# Designing a minibinder for a DUF2604 domain

How can a helix grip strands and loops where greasy side chains, small polar groups and charges of both signs lie close together? That is the chemical problem at this site on a DUF2604 domain-containing protein from Alphaproteobacteria. All structures here are predicted, and every outcome is inferred from them rather than measured.

Target: MSDKSNHKKGDDHGDGGDKKVDLTLVVSSTEVTVKAKLEDTLLEVAEIALKKSENLGRPVADWVLRKEDGEELDLSRTVASYGFNDGDLLSLALKAGVAG

Starting binder, 93 residues: DEEKKQVFDDFLNYVIIKLKKKKASSELLKEVKKIFYLMYKQTKDVKTVPSTWEEVAKKEKKSPFAKEIRDAFESAKAIMKKDKEYRYLFKEQ

The predicted pose of the binder on its target:
């Protein structure tokens, strides 16, 4: 039996789960890191990334968040629902027709 | 125009993502961004963006980054070819 991560996960020990994932978002070529709680929505993640990259001129709804393979992500879903790993890279770019 | 800007933004994002996956230095990332900025200013036809980026990668032949740039361009291009919004750029055969 290979049991490297002997770690007792999945408990709600009251620590708030302590589960976070480091996501790097590339926002119109600017890279920012968001330490996201698994219970955070992707909307919250995108908002943090837009603030950190100083992209404050348009609401988050004008942006599209995608995985590195191009899959568009649903901002209403949680970080946990996508199963990200630390260091995963996401693309955040303005929607067609809203730029300008 | 808006279509050109969107194509450049998405393609550059994917190129940067691929480079970061390979632990590209900040110098390489800055070089790529500079290249994209110059291409953006000079490109008038959005349909030439994929081939223009490939041509620019060839021009970096003296750069120690030439291989990394080319590899990232190809990877990003593959993603865009499968994207419904962008595959029209690659159907001009």
């Amino acid at each position: 039996m290979s049991d490297k991560s002997n770690h007792k996960k999945g408990d709600d020990h009251g620590d708030g789960g302590d589960k976070k994932v480091d996501l790097t978002l590339v926002v119109s070529s600017t890279e920012v890191t968001v330490k996201a709680k698994l219970e955070d929505t992707l909307l919250e993640v995108a908002e943090i990334a837009l603030k950190k990259s100083e992209n404050l001129g348009r609401p988050v709804a004008d942006w599209v968040l995608r995985k590195e393979d191009g899959e568009e992500l649903d901002l209403s879903r949680t970080v946990a629902s996508y199963g990200f790993n630390d260091g995963d890279l996401l693309s955040l770019a303005l929607k067609a027709g809203v730029a300008g | 125009d808006e279509e050109k800007k969107q194509v450049f933004d998405d393609f550059l994002n994917y190129v940067i993502i691929k480079l970061k996956k390979k632990k590209a230095s900040s110098e390489l990332l800055k070089e790529v961004k500079k290249i994209f900025y110059l291409m953006y200013k000079q490109t008038k036809d959005v349909k030439t963006v994929p081939s223009t980026w490939e041509e620019v990668a060839k021009k970096e032949k003296k750069s120690p980054f030439a291989k990394e740039i080319r590899d990232a361009f190809e990877s990003a291009k593959a993603i865009m070819k499968k994207d419904k919004e962008y595959r029209y750029l690659f159907k001009e055969q």

Each candidate is built from, and compared with, the parent sequence, meaning the best design so far. Mutations are always in the binder, and target residues are labelled as such.

## I17V/L29K/K33N

Q: On helix 1, I17 rests against target V26, E68, L89 and S91. On helix 2, L29 grazes target E31 and K33 forms a salt bridge with it. Should I17V/L29K/K33N be avoided?

A: Yes, predicted binding drops sharply, and no reliable complex emerges. Valine may be too short to fill the space at 17, though the other mutations could share the blame.

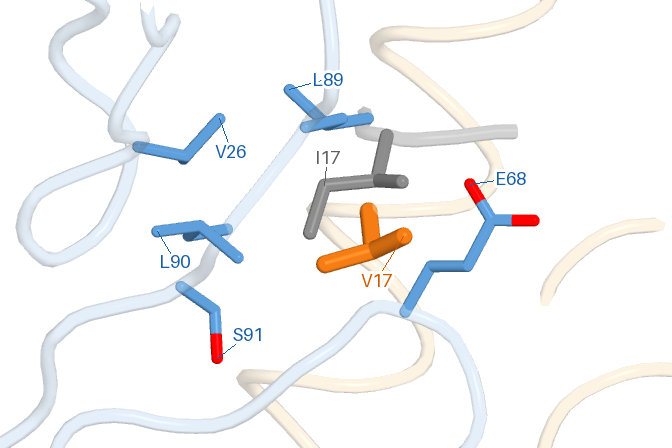
I17V by target V26, E68, L89 and S91, with the old side chain gray, the new one orange and target residues blue. These views use one predicted model apiece and draw its polar contacts as dashes; a bond that most other predictions lack is treated as absent in the text.

## Q6R/D10N/K33L

Q: On helix 1, Q6 touches target A96 and D10 pairs with target R66, while K33 pairs with target E31. Does binding get worse or better with Q6R/D10N/K33L?

A: Most likely neither. R6 lies along target L94, A96 and V98 and hydrogen-bonds to that loop's backbone, while N10 and L33 make only faint contacts. The gains may offset the lost salt bridges.

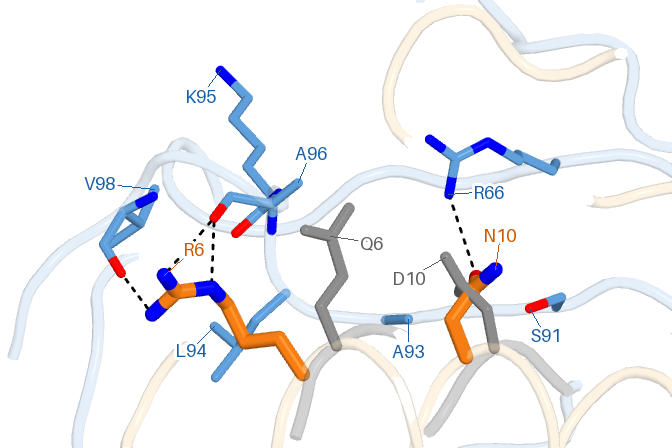
Q6R and D10N by target R66, L94, A96 and V98.

## E2L/L29I

Q: E2, at the start of helix 1, brushes target A99, and L29 brushes target E31. In which direction, if any, does E2L/L29I move binding?

A: No change is predicted. L2 meets target G100, I29 has no stable contact, and binder E85 loses its salt bridge to target R66. Both mutated positions appear peripheral.

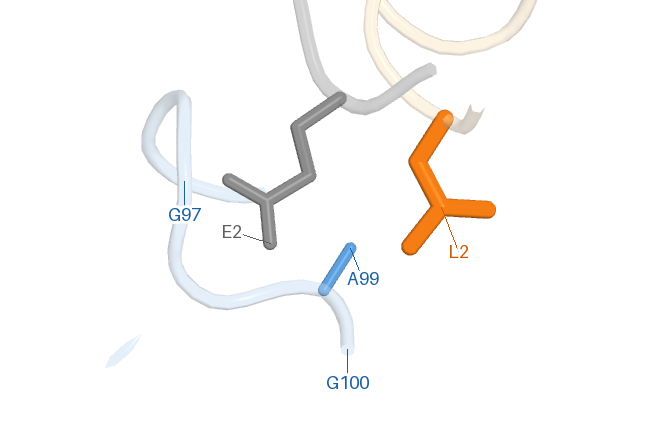
E2L by target G97, A99 and G100.

## I17M/L29I

Q: I17 sits among target V26, E68, L89 and S91, with L29 at the interface's edge. Is I17M/L29I expected to keep, gain or lose binding?

A: It is likely to keep it. M17 retains those neighbors and adds target L90, suggesting that flexible, hydrophobic methionine can stand in for isoleucine. Binder K18 gains a salt bridge to target E68, while binder N13 loses its hydrogen bond to target S28.

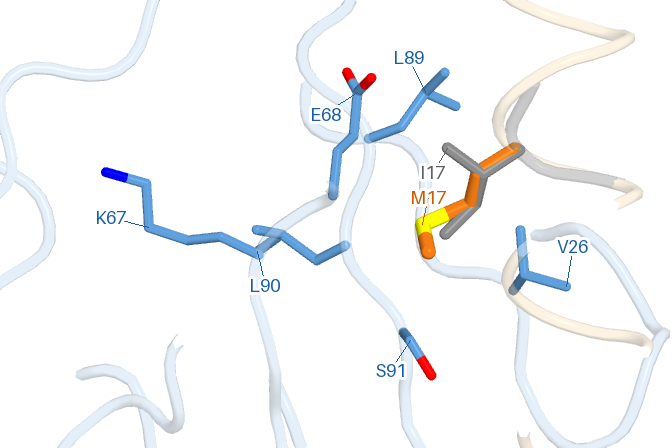
I17M by target V26, E68, L89, L90 and S91.

## K5Y/I17L/K18N

Q: On helix 1, K5 has no lasting target contact, I17 covers target V26 and L89, and K18 skims target E68. Would K5Y/I17L/K18N bind less well than the parent sequence?

A: Yes, far less well in the prediction, which finds no dependable placement. Since the other positions contribute little contact, leucine is the main suspect: it matches isoleucine in size but branches differently.

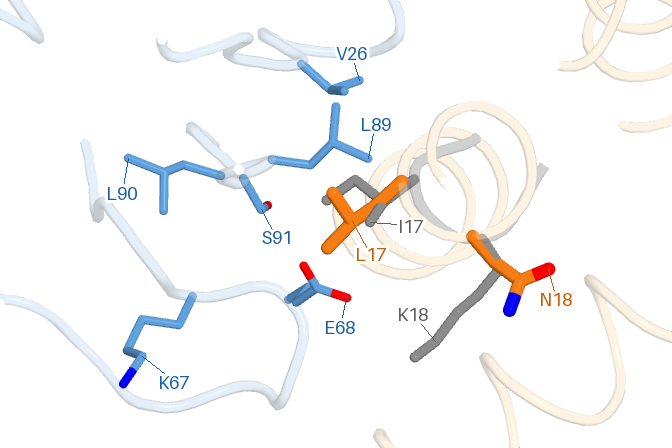
I17L and K18N, laid onto the parent's pose, by target V26, E68 and L89.

## E2R/I17H

Q: E2 only just reaches target A99, whereas I17 nestles against target V26 and L89. Should E2R/I17H be avoided?

A: Yes, computed binding falls steeply, leaving the arrangement uncertain. Histidine's flat, polar ring probably suits those aliphatic neighbors poorly.

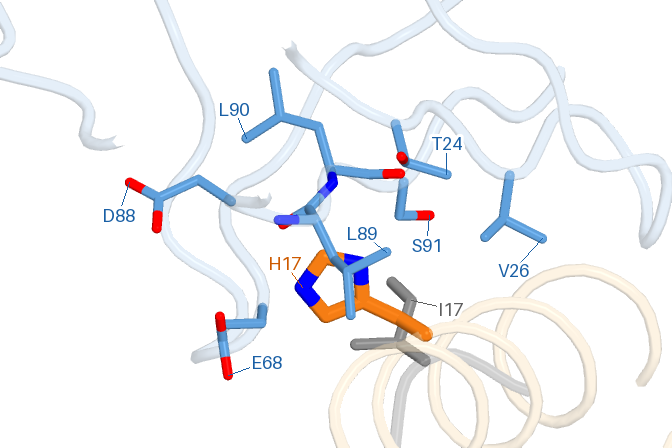
I17H, laid onto the parent's pose, by target V26, E68, L89 and S91.

## E2A/N13K/Y14R

Q: E2 is marginal. On helix 1, N13 hydrogen-bonds to target S91 and the backbone of target V26, S28, S29 and L92, while Y14 lies against target G70. Does E2A/N13K/Y14R make binding worse or better?

A: Much worse, most likely, with no convincing complex. Lysine can hardly copy the compact amide's hydrogen bonds, and both new positive charges would sit near target R66.

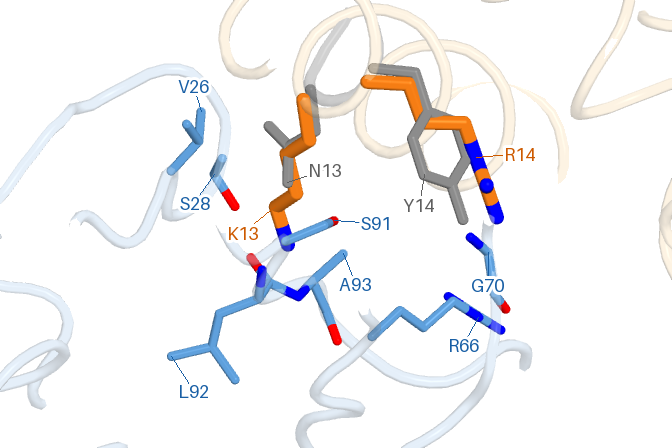
N13K and Y14R, laid onto the parent's pose, by target V26, R66, G70 and S91.

## Y14F/Y86F

Q: Y14 touches target G70, and Y86, in a loop, has no persistent target contact. Which way does Y14F/Y86F move binding?

A: Upward: predicted binding improves. F14 contacts target R66 and S91 as well as G70, while F86 grazes target R66. Losing the hydroxyl may let the ring at 14 settle more snugly, although neither mutation is tested alone. Both enter the parent sequence.

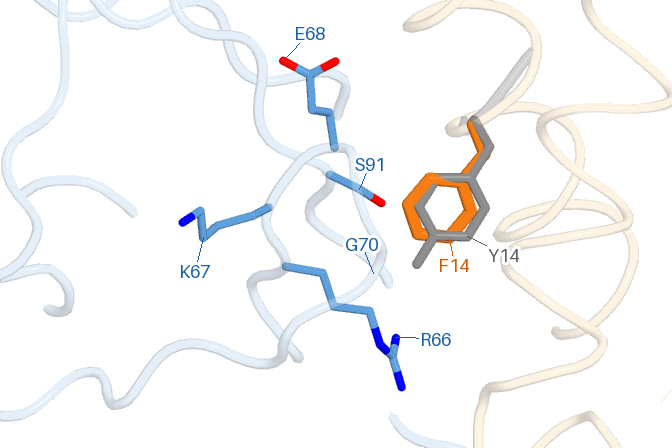
Y14F by target R66, G70 and S91.

## E2R/N13T

Q: E2 brushes target A99 and G100, and N13 holds its network of hydrogen bonds. Is E2R/N13T expected to keep, gain or lose binding?

A: It is likely to keep it. T13 still bonds to the backbone of target S28 and S29, so a small polar substitute seems workable. R2 approaches the like-charged target R58. Binder Q6 and D9 gain contacts with target S28, perhaps offsetting losses such as D10's salt bridge.

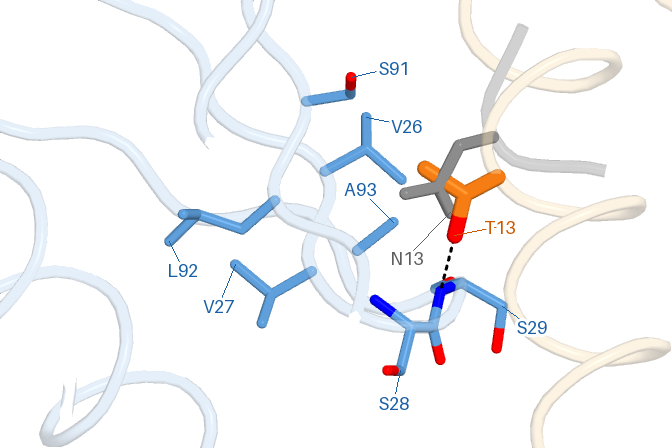
N13T by target V26, S28, S29 and S91.

## F14N/K33Q

Q: F14 lies against target R66, G70 and S91, and K33 now hydrogen-bonds to the backbone of target S29. Would F14N/K33Q bind less well than the parent sequence?

A: Yes, it is predicted to bind far less well and cannot be placed reliably. Leucine at 33 was tolerated earlier, which points toward the loss of the ring at 14.

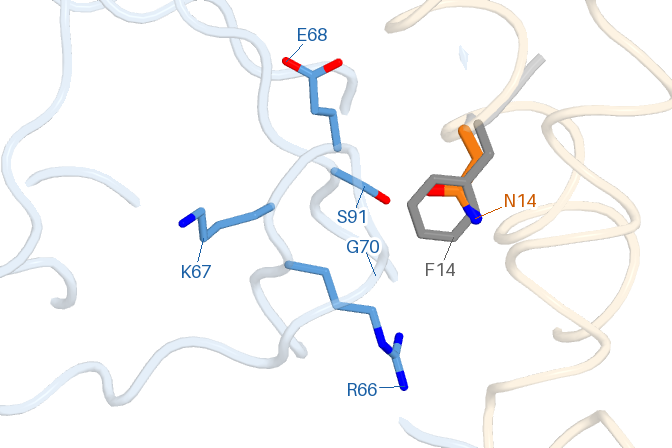
F14N, laid onto the parent's pose, by target R66, G70 and S91.

## D10L/N13K

Q: D10 forms a salt bridge with target R66, and N13 bonds to the target backbone. Should D10L/N13K be avoided?

A: Yes, modelled binding collapses, with no clear docking position. N13K has now appeared in two large losses with different partners, suggesting that a long, charged chain does not fit there.

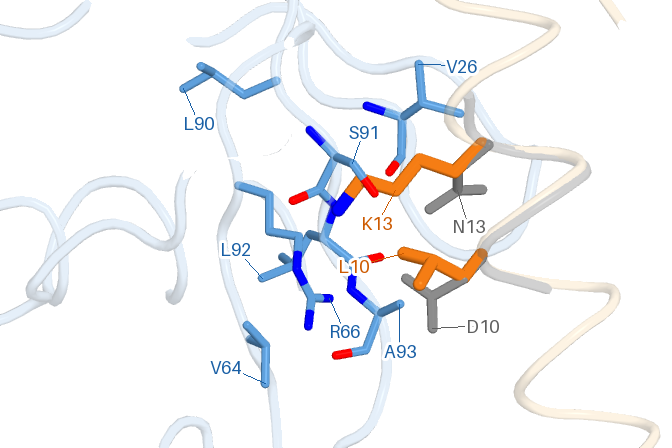
N13K and D10L, laid onto the parent's pose, by target V26, R66, S91 and L92.

## K21Q/K33I

Q: K21, on helix 1, leans on target L89 and pairs with target E68. K33 bonds to the backbone of target S29. Does binding get worse or better with K21Q/K33I?

A: Much worse, most likely, and the binder's position becomes doubtful. Glutamine cannot supply the charge that complements target E68, though isoleucine at 33 may also cost something.

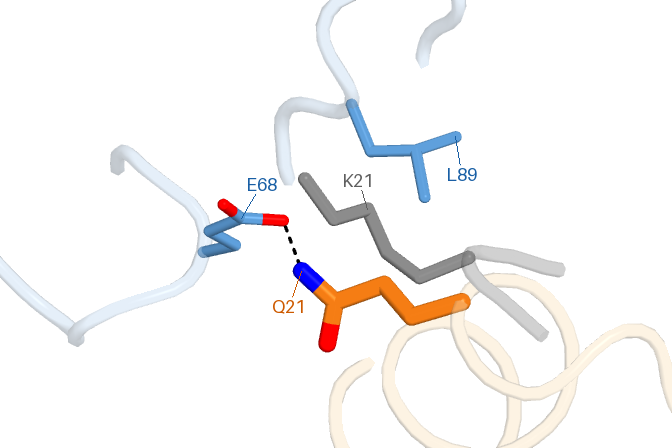
K21Q by target E68 and L89.

## E2D/L12Y/F14W

Q: E2 skims the target's tail, L12 on helix 1 touches target S29, and F14 covers target R66, G70 and S91. In which direction does E2D/L12Y/F14W shift binding?

A: Downward: predicted binding deteriorates greatly, without a trustworthy complex. Extra bulk at 12, 14 or both may keep the helix from seating.

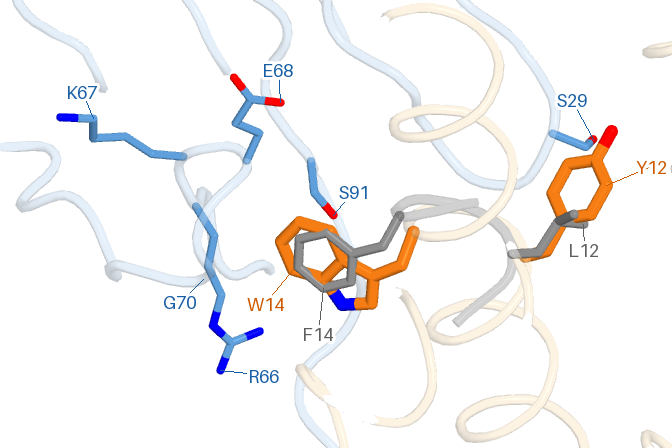
F14W and L12Y by target S29, R66, G70 and S91.

## D9E/L12W/L29H

Q: D9, on helix 1, grazes target S28, L12 touches target S29, and L29 grazes target E31. Is D9E/L12W/L29H expected to keep, gain or lose binding?

A: It is likely to lose binding, though less drastically than the previous candidate. W12 contacts target S28 instead of S29, E9 makes only light contacts, and H29 makes no stable ones. Binder N13 loses its bond to target S29, perhaps because tryptophan crowds that loop.

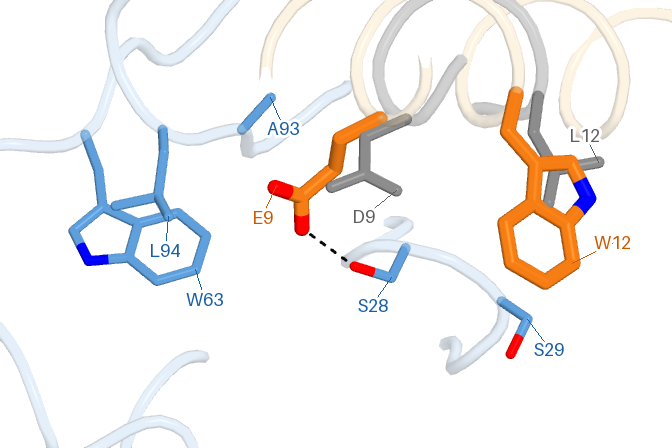
L12W and D9E by target S28, S29 and L94.

## L12K/I16S/E85Q

Q: L12 touches target S29, I16 on helix 1 covers target V26 and S29, and loop residue E85 pairs with target R66. Would L12K/I16S/E85Q bind less well than the parent sequence?

A: Yes, far less well by prediction, with no credible pose. Two hydrophobic side chains and a salt bridge go at once, so the cause cannot be singled out.

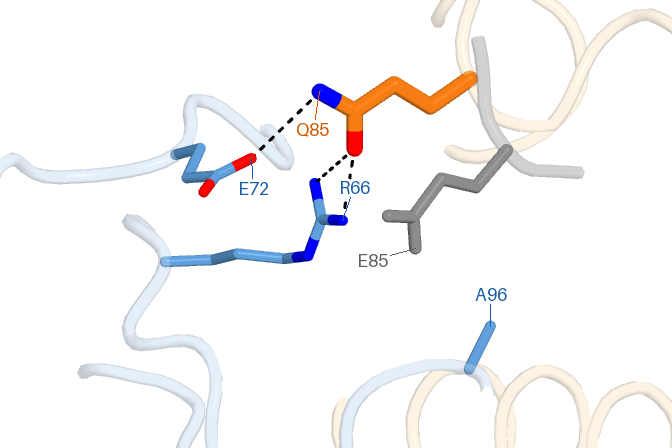
E85Q by target R66, E72 and A96.

## F14I/I17T/K20R

Q: F14 and I17 flank target S91. K20, on helix 1, rests against target L89 and pairs with target E31. Should F14I/I17T/K20R be avoided?

A: Yes, expected binding plunges and the complex is poorly defined. Arginine preserves the charge at 20, so the smaller side chains at 14 and 17 are likelier causes.

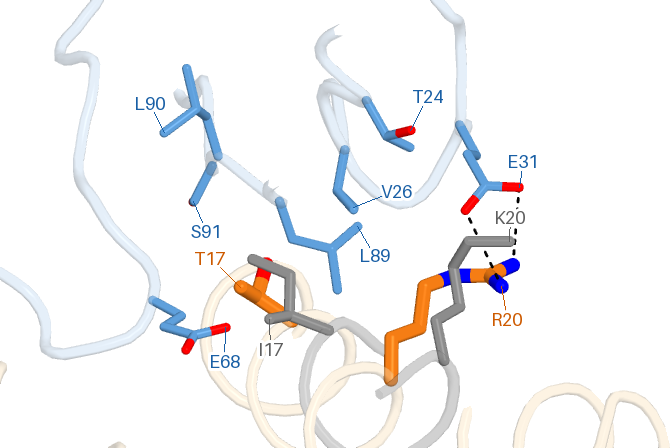
I17T and K20R, laid onto the parent's pose, by target V26, E31 and L89.

## D10F/K20L/A78K

Q: D10 and K20 form salt bridges with target R66 and E31, respectively, and K20 also touches target L89. A78, on helix 4, makes no regular target contact. Does D10F/K20L/A78K make binding worse or better?

A: Much better, most likely. F10 lies against target R66, L20 contacts target E31 and L89, and K78 stays off the interface. Binder D9 gains a hydrogen bond to target S28, and F14 reaches target E68. Nonpolar packing may be worth more here than the two salt bridges, but no mutation is isolated. All three join the parent sequence.

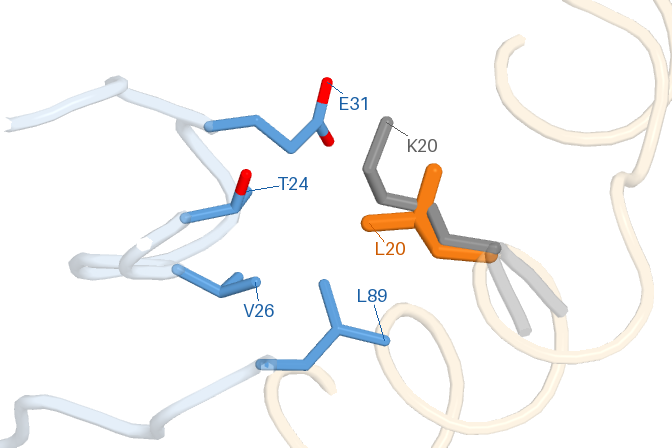
K20L by target V26, E31 and L89.

## F10D/F14N

Q: F10 and F14 both contact target R66, and F14 also spans target E68, G70 and S91. Which way does F10D/F14N move binding?

A: Downward: computed binding deteriorates greatly. D10 restores the salt bridge to target R66, but N14 has no stable contact, and binder I17 loses touch with target L90. The ion pair apparently cannot make up for two missing rings.

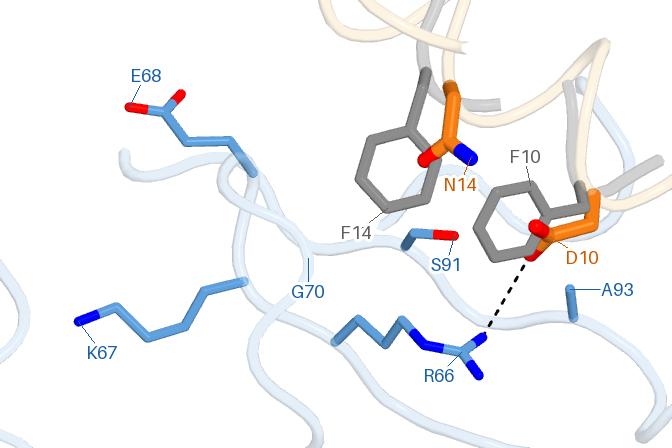
F14N and F10D by target R66, E68, G70 and S91.

## The resulting design

The best design carries D10F/Y14F/K20L/A78K/Y86F. It has a confidently modelled interface and is predicted to bind far better than the starting binder.

Final sequence: DEEKKQVFDFFLNFVIIKLLKKKASSELLKEVKKIFYLMYKQTKDVKTVPSTWEEVAKKEKKSPFAKEIRDAFESAKKIMKKDKEFRYLFKEQ

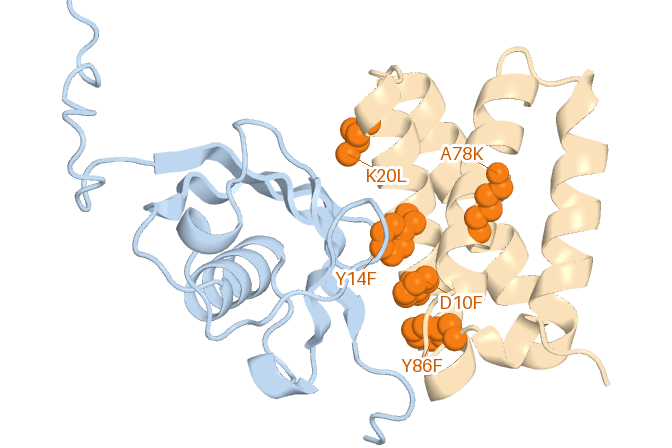
The final complex, with the target pale blue, the binder pale orange and the mutated side chains as orange spheres.

## What this target wants

The predictions favor a largely hydrophobic face on helix 1. That means phenylalanine at 10 and 14 around target R66, isoleucine or methionine at 17 against target V26 and L89, and leucine at 20, with L12 and I16 retained beside target S29.

They also favor a small hydrogen-bonding residue at 13, asparagine or threonine, facing the target backbone. Charged partners remain around this core: K21 for target E68, K33 for target E31, and D83 and E85 for target R66. Position 2 appears forgiving.

The choices to avoid are lysine at 13, large aromatics at 12, anything tried at 14 other than phenylalanine or tyrosine, and valine, leucine, threonine or histidine at 17. Because every candidate combines mutations, these preferences remain inferences from the predicted structures.